The target is a probable nicotinate-nucleotide adenylyltransferase from a Chloroflexota bacterium.

Target sequence: MTSALVAAPDTAQAPERTTRGPRRIGILGGTFDPPHVGHLWLATMAADAIGLDRVLFMPAAQPPHKRRRGLTRPTDRLVMTRLAIAGDDLFELTAIEMERPGPSYSIDSVDELERTYGTDAQLFLLMAADSLSSIDTWREPDALLARIEWVVGPRPGSPLPDRSLLEDRFGANASRIHLLEGPSLDVSSSDIRRRVAAGHAIRYLVPRGVEEFIAQQGLYRRR

Starting nanobody, numbered sequentially along the chain: QVQLQESGGGLVQAGGSLRLSCAASGRTLSILLMGWFRQAPGKEREFVATVDLVLDITVYADFVKGRFTLSRDNAKNMVYLQMNSLKPEDTAVYYCGATSILHRRLIASNFGYWGQGTQVTVSS

Co-folded model of the target and the binder:
């Protein structure tokens, strides 16, 4: 049962913060095709390390750098993400990238989220090390870093850069990049899709609800 | 972005029924929750019922106890609130609310889009 609600009108006085300073919100964008335990662990590890109050999962409607044909429908990826985070109070879901014209770019989503949360929140963009290694393929990465701090988790096969390399690339704004230490999980959506196509198990690589949805909908099966 | 329009309010005697409608337009695929709140004079806006548009799960406030039923028509981007066995205590302005962010608490401050409200008056 959803918790009982005390209605608070949207025009009511802004609530006084009961925590230390502004809300700290992590944003984890991705295709989530499917979402998997690596995504959940990255979000969890970042929240522990940075003191996030929430992590907002943000599925992309049309990723700008996705080269894979047969991208799962945005609505199915939204369902899987909703199922993956179900029952965890730390995680929230947003569909703001749904129906946005053209490819989804992170700076556009940051603009929308800043308008939603206003000055009462500090936003952190979460990513794995492989995303950081390809950051120059993103739209306006320098402007993005100036707007939102980055939190980068470890990923097997993608070493975290030396701090000096970040300083060379981003100058003073390199201090806005947080490199996490902790276990890395060698789990990827592409490997999961390949395992399903080959008739192999994916149990424990994804939450059970996601596994069941994949089976029920026949996703990722060999054609 | 998202626009919401309520209809169906009115005056009804205790024990009667009304059906409220809410039409959504704009970026409707970005809506995750949609539903109803109400506000009696001098009171805060309170949760009545919502539907999770992704999982098709409906949640009701305890005070409705099977008297209200929320349904939807996805083809028309419509949400309906069938209100039966109405009591004078149900008198309020009923607001359609929606959000593109799925927060864990169903409170008015977590909804970013609102209609203008429709008056429901239940006479004794």
């Amino acid at each position: 049962m959803t918790s009982a609600l005390v209605a608070a009108p949207d025009t009511a006085q802004a609530p006084e913060r009961t925590t230390r300073g502004p809300r700290r919100i992590g944003i984890l964008g991705g295709t989530f095709d499917p979402p998997h335990v690596g995504h959940l662990w990255l979000a969890t590890m970042a929240a522990d390390a940075i003191g996030l109050d929430r992590v907002l999962f943000m599925p992309a409607a049309q990723p700008p750098h996705k080269r894979r044909r047969g991208l799962t429908r945005p609505t199915d990826r939204l369902v899987m993400t909703r199922l993956a985070i179900a029952g965890d109070d730390l995680f929230e879901l947003t569909a703001i990238e749904m129906e946005r014209p053209g490819p989804s770019y992170s700076i556009d989503s940051v603009d929308e989220l800043e308008r939603t949360y206003g000055t009462d929140a500090q936003l952190f963009l979460l990513m794995a090390a492989d995303s950081l290694s390809s950051i120059d393929t993103w739209r306006e990465p320098d402007a993005l870093l100036a707007r939102i701090e980055w939190v980068v988790g470890p990923r097997p096969g993608s070493p975290l850069p030396d701090r000096s390399l970040l300083e060379d690339r981003f100058g003073a704004n390199a201090s806005r990049i947080h490199l996490l230490e902790g276990p890395s999980l060698d789990v990827s959506s592409s490997d999961i899709r390949r395992r399903v196509a080959a008739g192999h198990a994916i149990r424990y690589l994804v939450p059970r609800g996601v596994e069941e949805f994949i089976a029920q909908q026949g996703l990722y099966r060999r054609r | 972005q998202v626009q919401l329009q309520e209809s169906g309010g009115g005056l009804v005697q205790a024990g009667g029924s009304l059906r409220l409608s809410c039409a959504a337009s704009g970026r409707t695929l970005s809506i995750l929750l949609m539903g109803w709140f109400r506000q009696a004079p001098g009171k805060e806006r309170e949760f009545v019922a919502t539907v999770d548009l992704v999982l098709d799960i409906t949640v009701y406030a305890d005070f409705v106890k099977g008297r209200f039923t929320l349904s939807r028509d996805n083809a028309k981007n419509m949400v309906y609130l069938q209100m039966n066995s109405l009591k004078p205590e149900d008198t309020a302005v009923y607001y359609c609310g929606a959000t593109s962010i799925l927060h864990r608490r169903l409170i008015a401050s977590n909804f970013g889009y609102w209609g203008q409200g429709t008056q429901v008056t239940v006479s004794s």

All structures and binding effects described here are computed predictions, and however reasonable they look, none has been measured.

## Variant 1: position 109

Substituting S to T at position 109, in the binder's CDR3, is predicted to be harmless but brings no gain. Neither serine nor threonine makes a lasting contact with the target, so the added methyl group probably has nothing to act on. The starting design remains the running best.

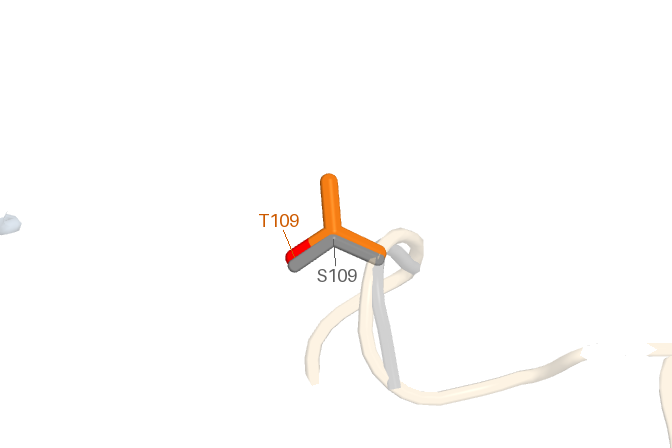
S to T at position 109, with the old binder overlaid on the new pose and no target residue near enough to draw; close-ups show the old side chain in gray, the new in orange and target residues in blue. Here and below, any dashes link polar atoms that lie close in one sampled model; the text counts only contacts that most of the models share.

## Variant 2: position 100

S to K at position 100, also in CDR3, is predicted to boost binding greatly. The serine hydrogen-bonds through its backbone to target T94 and A95. Lysine keeps the T94 bond, lies against target I96 and forms salt bridges with target E99 and E112. Its long, positively charged side chain plausibly suits these two helical glutamates, which serine is too short to reach.

The pose also shifts, so the salt bridges may be only part of the explanation. Binder S30 gains contacts with target A95 and E99, while binder R27 loses its bond to the target I96 backbone and binder L32 leaves target A95. K100 is carried forward.

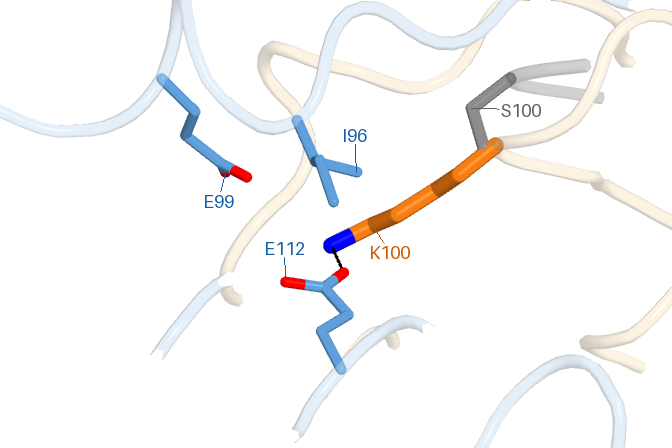
S to K at position 100, shown with target I96, E99 and E112.

## Variant 3: position 55

With L to I at position 55, in CDR2, the variant comes out far ahead in the prediction. Leucine rests against target V6, R82 and L83. Isoleucine, equally hydrophobic but branched nearer the backbone, keeps V6 and R82 and exchanges L83 for M1.

That small local difference hardly explains so large a gain, and changes elsewhere may matter more. Binder H103 gives up its hydrogen bond to target E92, instead lying against target R54 and bonding to both R54 and the D89 backbone. Target E99 loses its bonds to binder T28 and K100, evidently an affordable cost. I55 joins K100 in the running best.

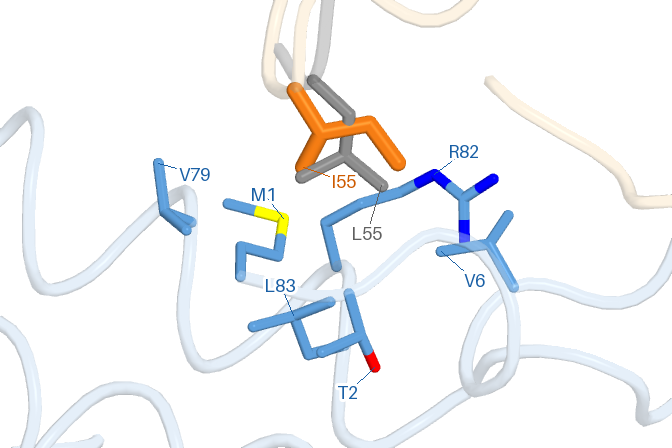
L to I at position 55, shown with target M1, T2, V6, V79, R82 and L83.

## Variant 4: position 103

H to V at position 103, in CDR3, is predicted to diminish binding sharply. Histidine sits against target R54, D89 and E92 and hydrogen-bonds to R54 and the D89 backbone. Valine loses all of this and only grazes target A7. A short nonpolar side chain seems poorly suited to this charged patch, where histidine offers both a flat ring and polar atoms. Binder V54 also loses contact with target V79 and R82, and a few gains around target L78 and A95 do not compensate. H103 stays.

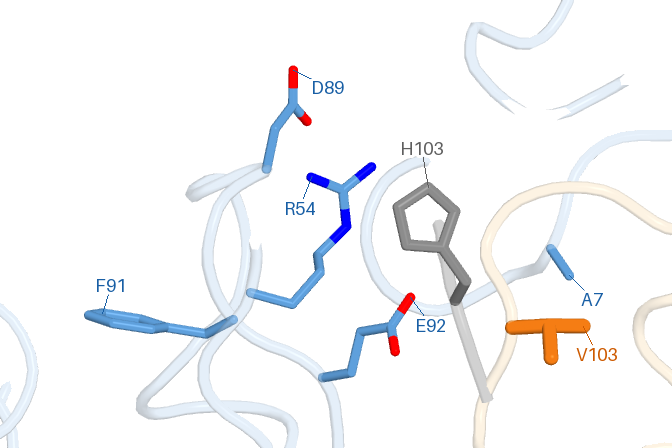
H to V at position 103, shown with target A7, R54, D89, F91 and E92.

## Variant 5: position 32

The substitution L to I at position 32, in CDR1, comes out far behind the running best in the prediction. Both residues touch target L93 and T94, at the junction of a strand and a loop, so the immediate contacts do not account for the loss. Further away, binder H103 moves from target R54 back to E92, and binder I55 loses target V6. The different branching may change how the neighboring loops settle on the target. Leucine is kept.

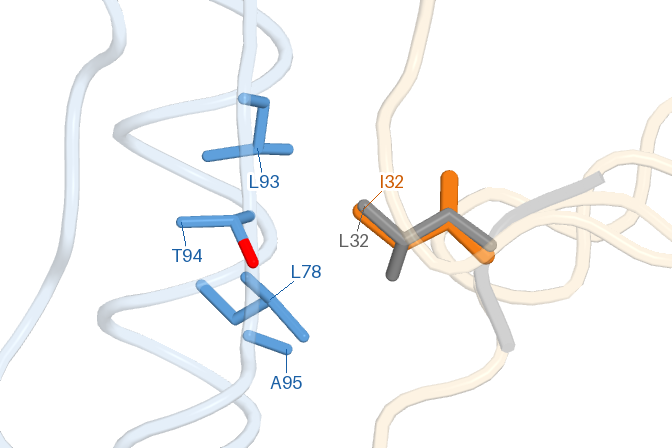
L to I at position 32, shown with target L78, L93, T94 and A95.

## Variant 6: position 32

L to Y at position 32 is predicted to be very harmful. Where leucine fits against target L93 and T94, tyrosine yields no reliable placement of the binder, so its contacts cannot be interpreted. A large ring with a polar tip may not fit this space, though that is only an inference. The running best is unchanged.

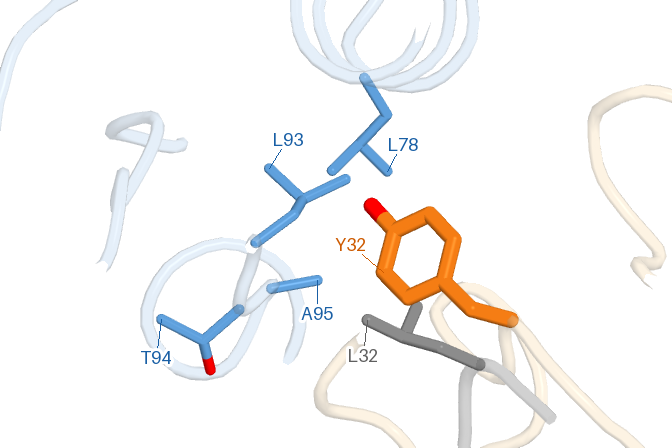
L to Y at position 32, shown with target L78, L93, T94 and A95.

## Variant 7: position 32

Changing L to A at position 32 is predicted to diminish binding severely. Alanine no longer holds contact with target L93 or T94. Binder I101 loses target T116, and binder H103 again trades target R54 for E92. Since a smaller residue, a larger one and an isomer all fare badly, the position appears to need leucine's particular shape as well as its hydrophobicity. L32 is retained.

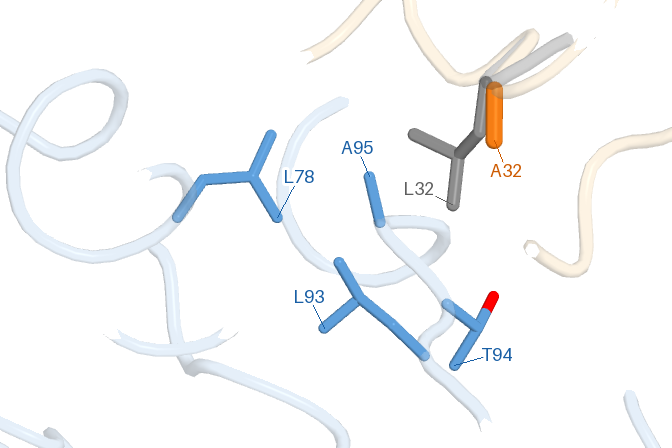
L to A at position 32, shown with target L78, L93, T94 and A95.

## Variant 8: position 27

R to Y at position 27, in CDR1, comes out behind in the prediction. Arginine forms a salt bridge with target E112, whereas the uncharged tyrosine finds no stable partner. Losing that charge pair is the likeliest cause. Binder I55 also loses target V6, and a new contact between binder I107 and target D10 does not make up the difference. R27 remains.

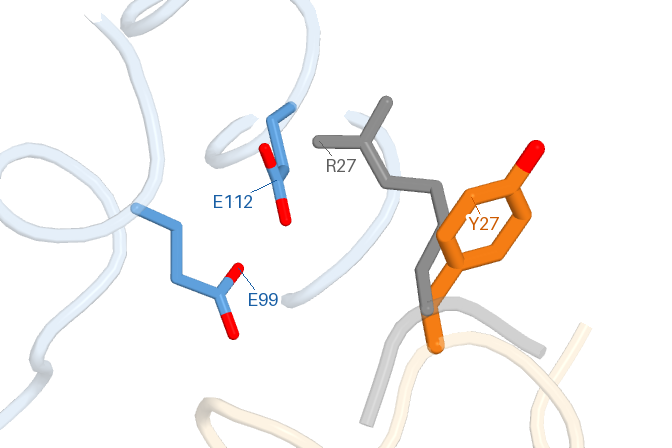
R to Y at position 27, shown with target E99 and E112.

## Variant 9: position 52

Substituting D to E at position 52, in CDR2, is predicted to be harmful. Both acids form a salt bridge with R82 on a target helix, so charge alone does not separate them. With glutamate, binder H103 loses its contacts with target R54 and the D89 backbone and bonds to E92. One reading is that the extra methylene preserves the salt bridge at the expense of the fit elsewhere. The running best keeps aspartate.

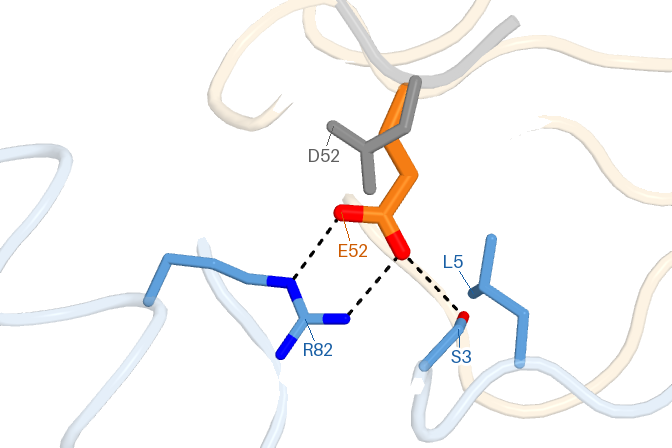
D to E at position 52, shown with target S3, L5 and R82.

## Variant 10: position 29

L to R at position 29, in CDR1, is predicted to diminish binding greatly. Like leucine, arginine lies against target E99 and bonds to it through the backbone, but its charge produces no salt bridge. These unchanged contacts leave the loss unexplained. Elsewhere, binder F47 loses target T11, and binder H103 once more swaps target R54 for E92. A nearby acid is evidently not enough to make a positive charge useful, and L29 stays.

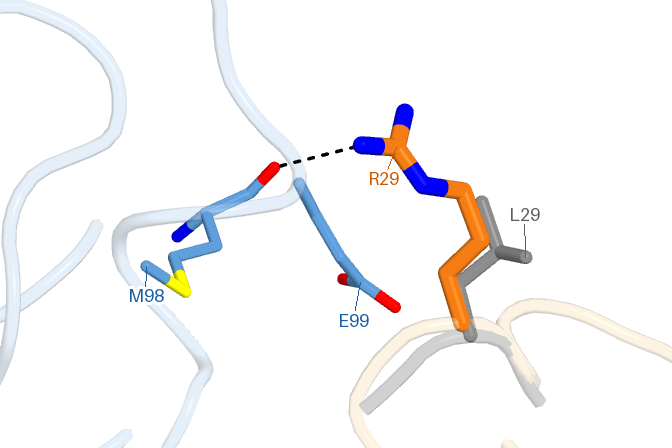
L to R at position 29, shown with target M98 and E99.

## Variant 11: position 30

For S to K at position 30, in CDR1, the prediction comes out about level with the running best. Serine touches target A95 and E99 and hydrogen-bonds to E99 through both backbone and side chain. Lysine keeps the packing but loses those bonds and forms no salt bridge, while binder I101 loses target Y117. The serine's bonds therefore seem dispensable, or their loss is offset in a way the contacts do not show. The substitution is not carried forward.

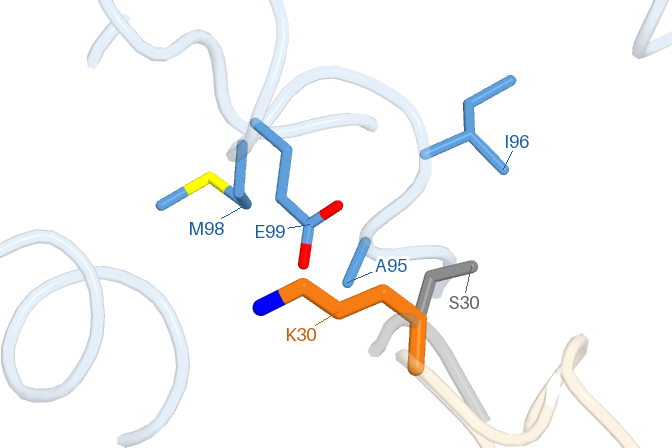
S to K at position 30, shown with target A95, I96, M98 and E99.

## Variant 12: position 104

R to N at position 104, in CDR3, is predicted to be helpful. Arginine lies along target G87 and D88, bonds to the G87 backbone and forms a salt bridge with target D89. Asparagine still touches G87 and makes a neutral hydrogen bond to D89. Meanwhile, binder I55 gains target L83 and binder F47 loses target T11.

A gain despite a lost salt bridge suggests that a compact polar residue fits this loop better than a long, flexible one. Binder R105 also pairs with D89 in this variant, which may make a second positive charge unnecessary. N104 enters the running best.

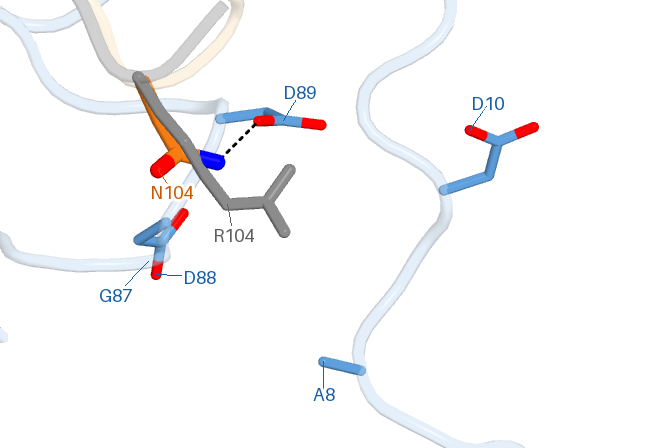
R to N at position 104, shown with target A8, D10, G87, D88 and D89.

## Variant 13: position 29

L to M at position 29 is predicted to leave binding about the same. The pose shifts, but methionine rests against target E99 as leucine does. Taken with the arginine result, this suggests that the position accepts some variation in shape if the side chain stays nonpolar. With no gain, leucine is kept.

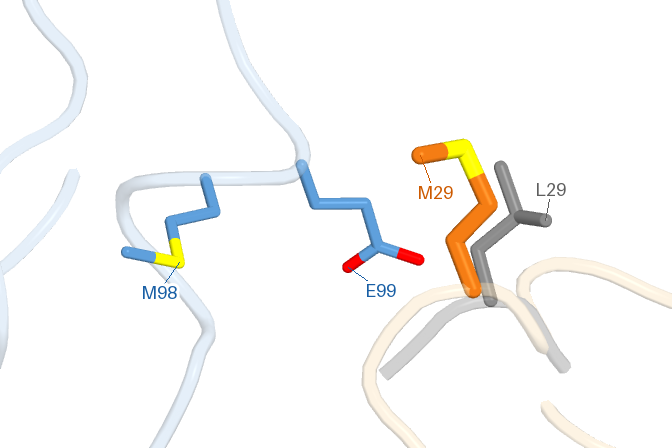
L to M at position 29, shown with target M98 and E99.

## Variant 14: position 109

The substitution S to R at position 109 is predicted to be harmless, without improving on the running best. Serine has no lasting target contact, while arginine brings its charge near the like charge of target R54. Binder K100 regains its salt bridge with target E99, and binder S30 loses its backbone bond to that residue. As threonine is also neutral here, the position probably contributes little. S109 stays.

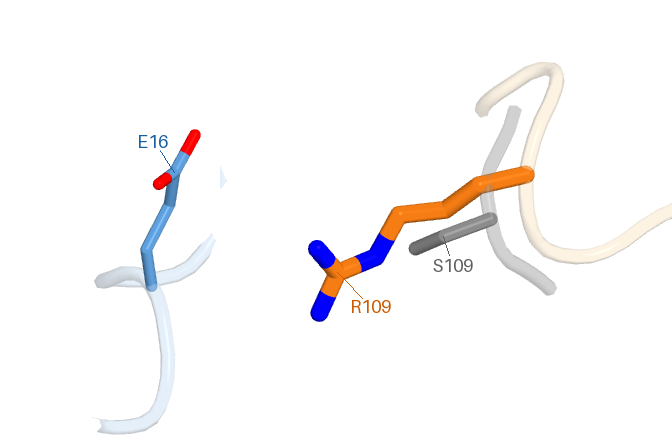
S to R at position 109, shown with target E16.

## The resulting design

The best design overall is variant 12, which carries S to K at position 100, L to I at position 55 and R to N at position 104. It comes out far ahead of the start in the prediction, and its interface is modelled with confidence.

Final sequence: QVQLQESGGGLVQAGGSLRLSCAASGRTLSILLMGWFRQAPGKEREFVATVDLVIDITVYADFVKGRFTLSRDNAKNMVYLQMNSLKPEDTAVYYCGATKILHNRLIASNFGYWGQGTQVTVSS

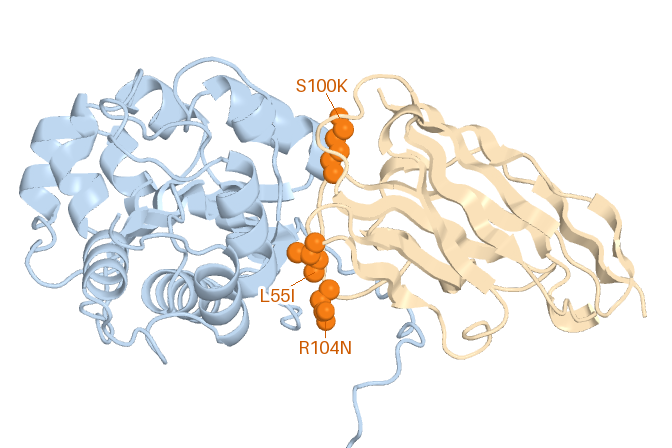
The whole final complex, with the target in pale blue, the binder in pale orange and the side chains that differ from the start as orange spheres.

## What this target wants

The predictions favor a nonpolar core with polar contacts around it. Binder L32 sits against target L93 and T94, and binder V54 and I55 cover the target helix from L78 to L83. In CDR3, I101 lies against target L56, T116 and Y117, and L102 bonds backbone to backbone with target L93. V54, I101 and L102 were not varied, so their importance rests on contacts alone.

Around that core, the predictions favor binder R27 opposite target E112, the short acid D52 opposite target R82, H103 against target R54 and D89, and the compact N104 beside target G87 and D89. Lysine is strongly favored over serine at position 100, although it has no steady contact in the final model and may act through the pose. Position 29 accepts leucine or methionine, and positions 30 and 109 tolerate the substitutions tried.

The predictions disfavor isoleucine, tyrosine or alanine at 32, valine at 103, arginine at 29, tyrosine at 27 and glutamate at 52. Several of these also pull binder H103 away from target R54, so even a conservative substitution should be judged by its effect on the whole interface.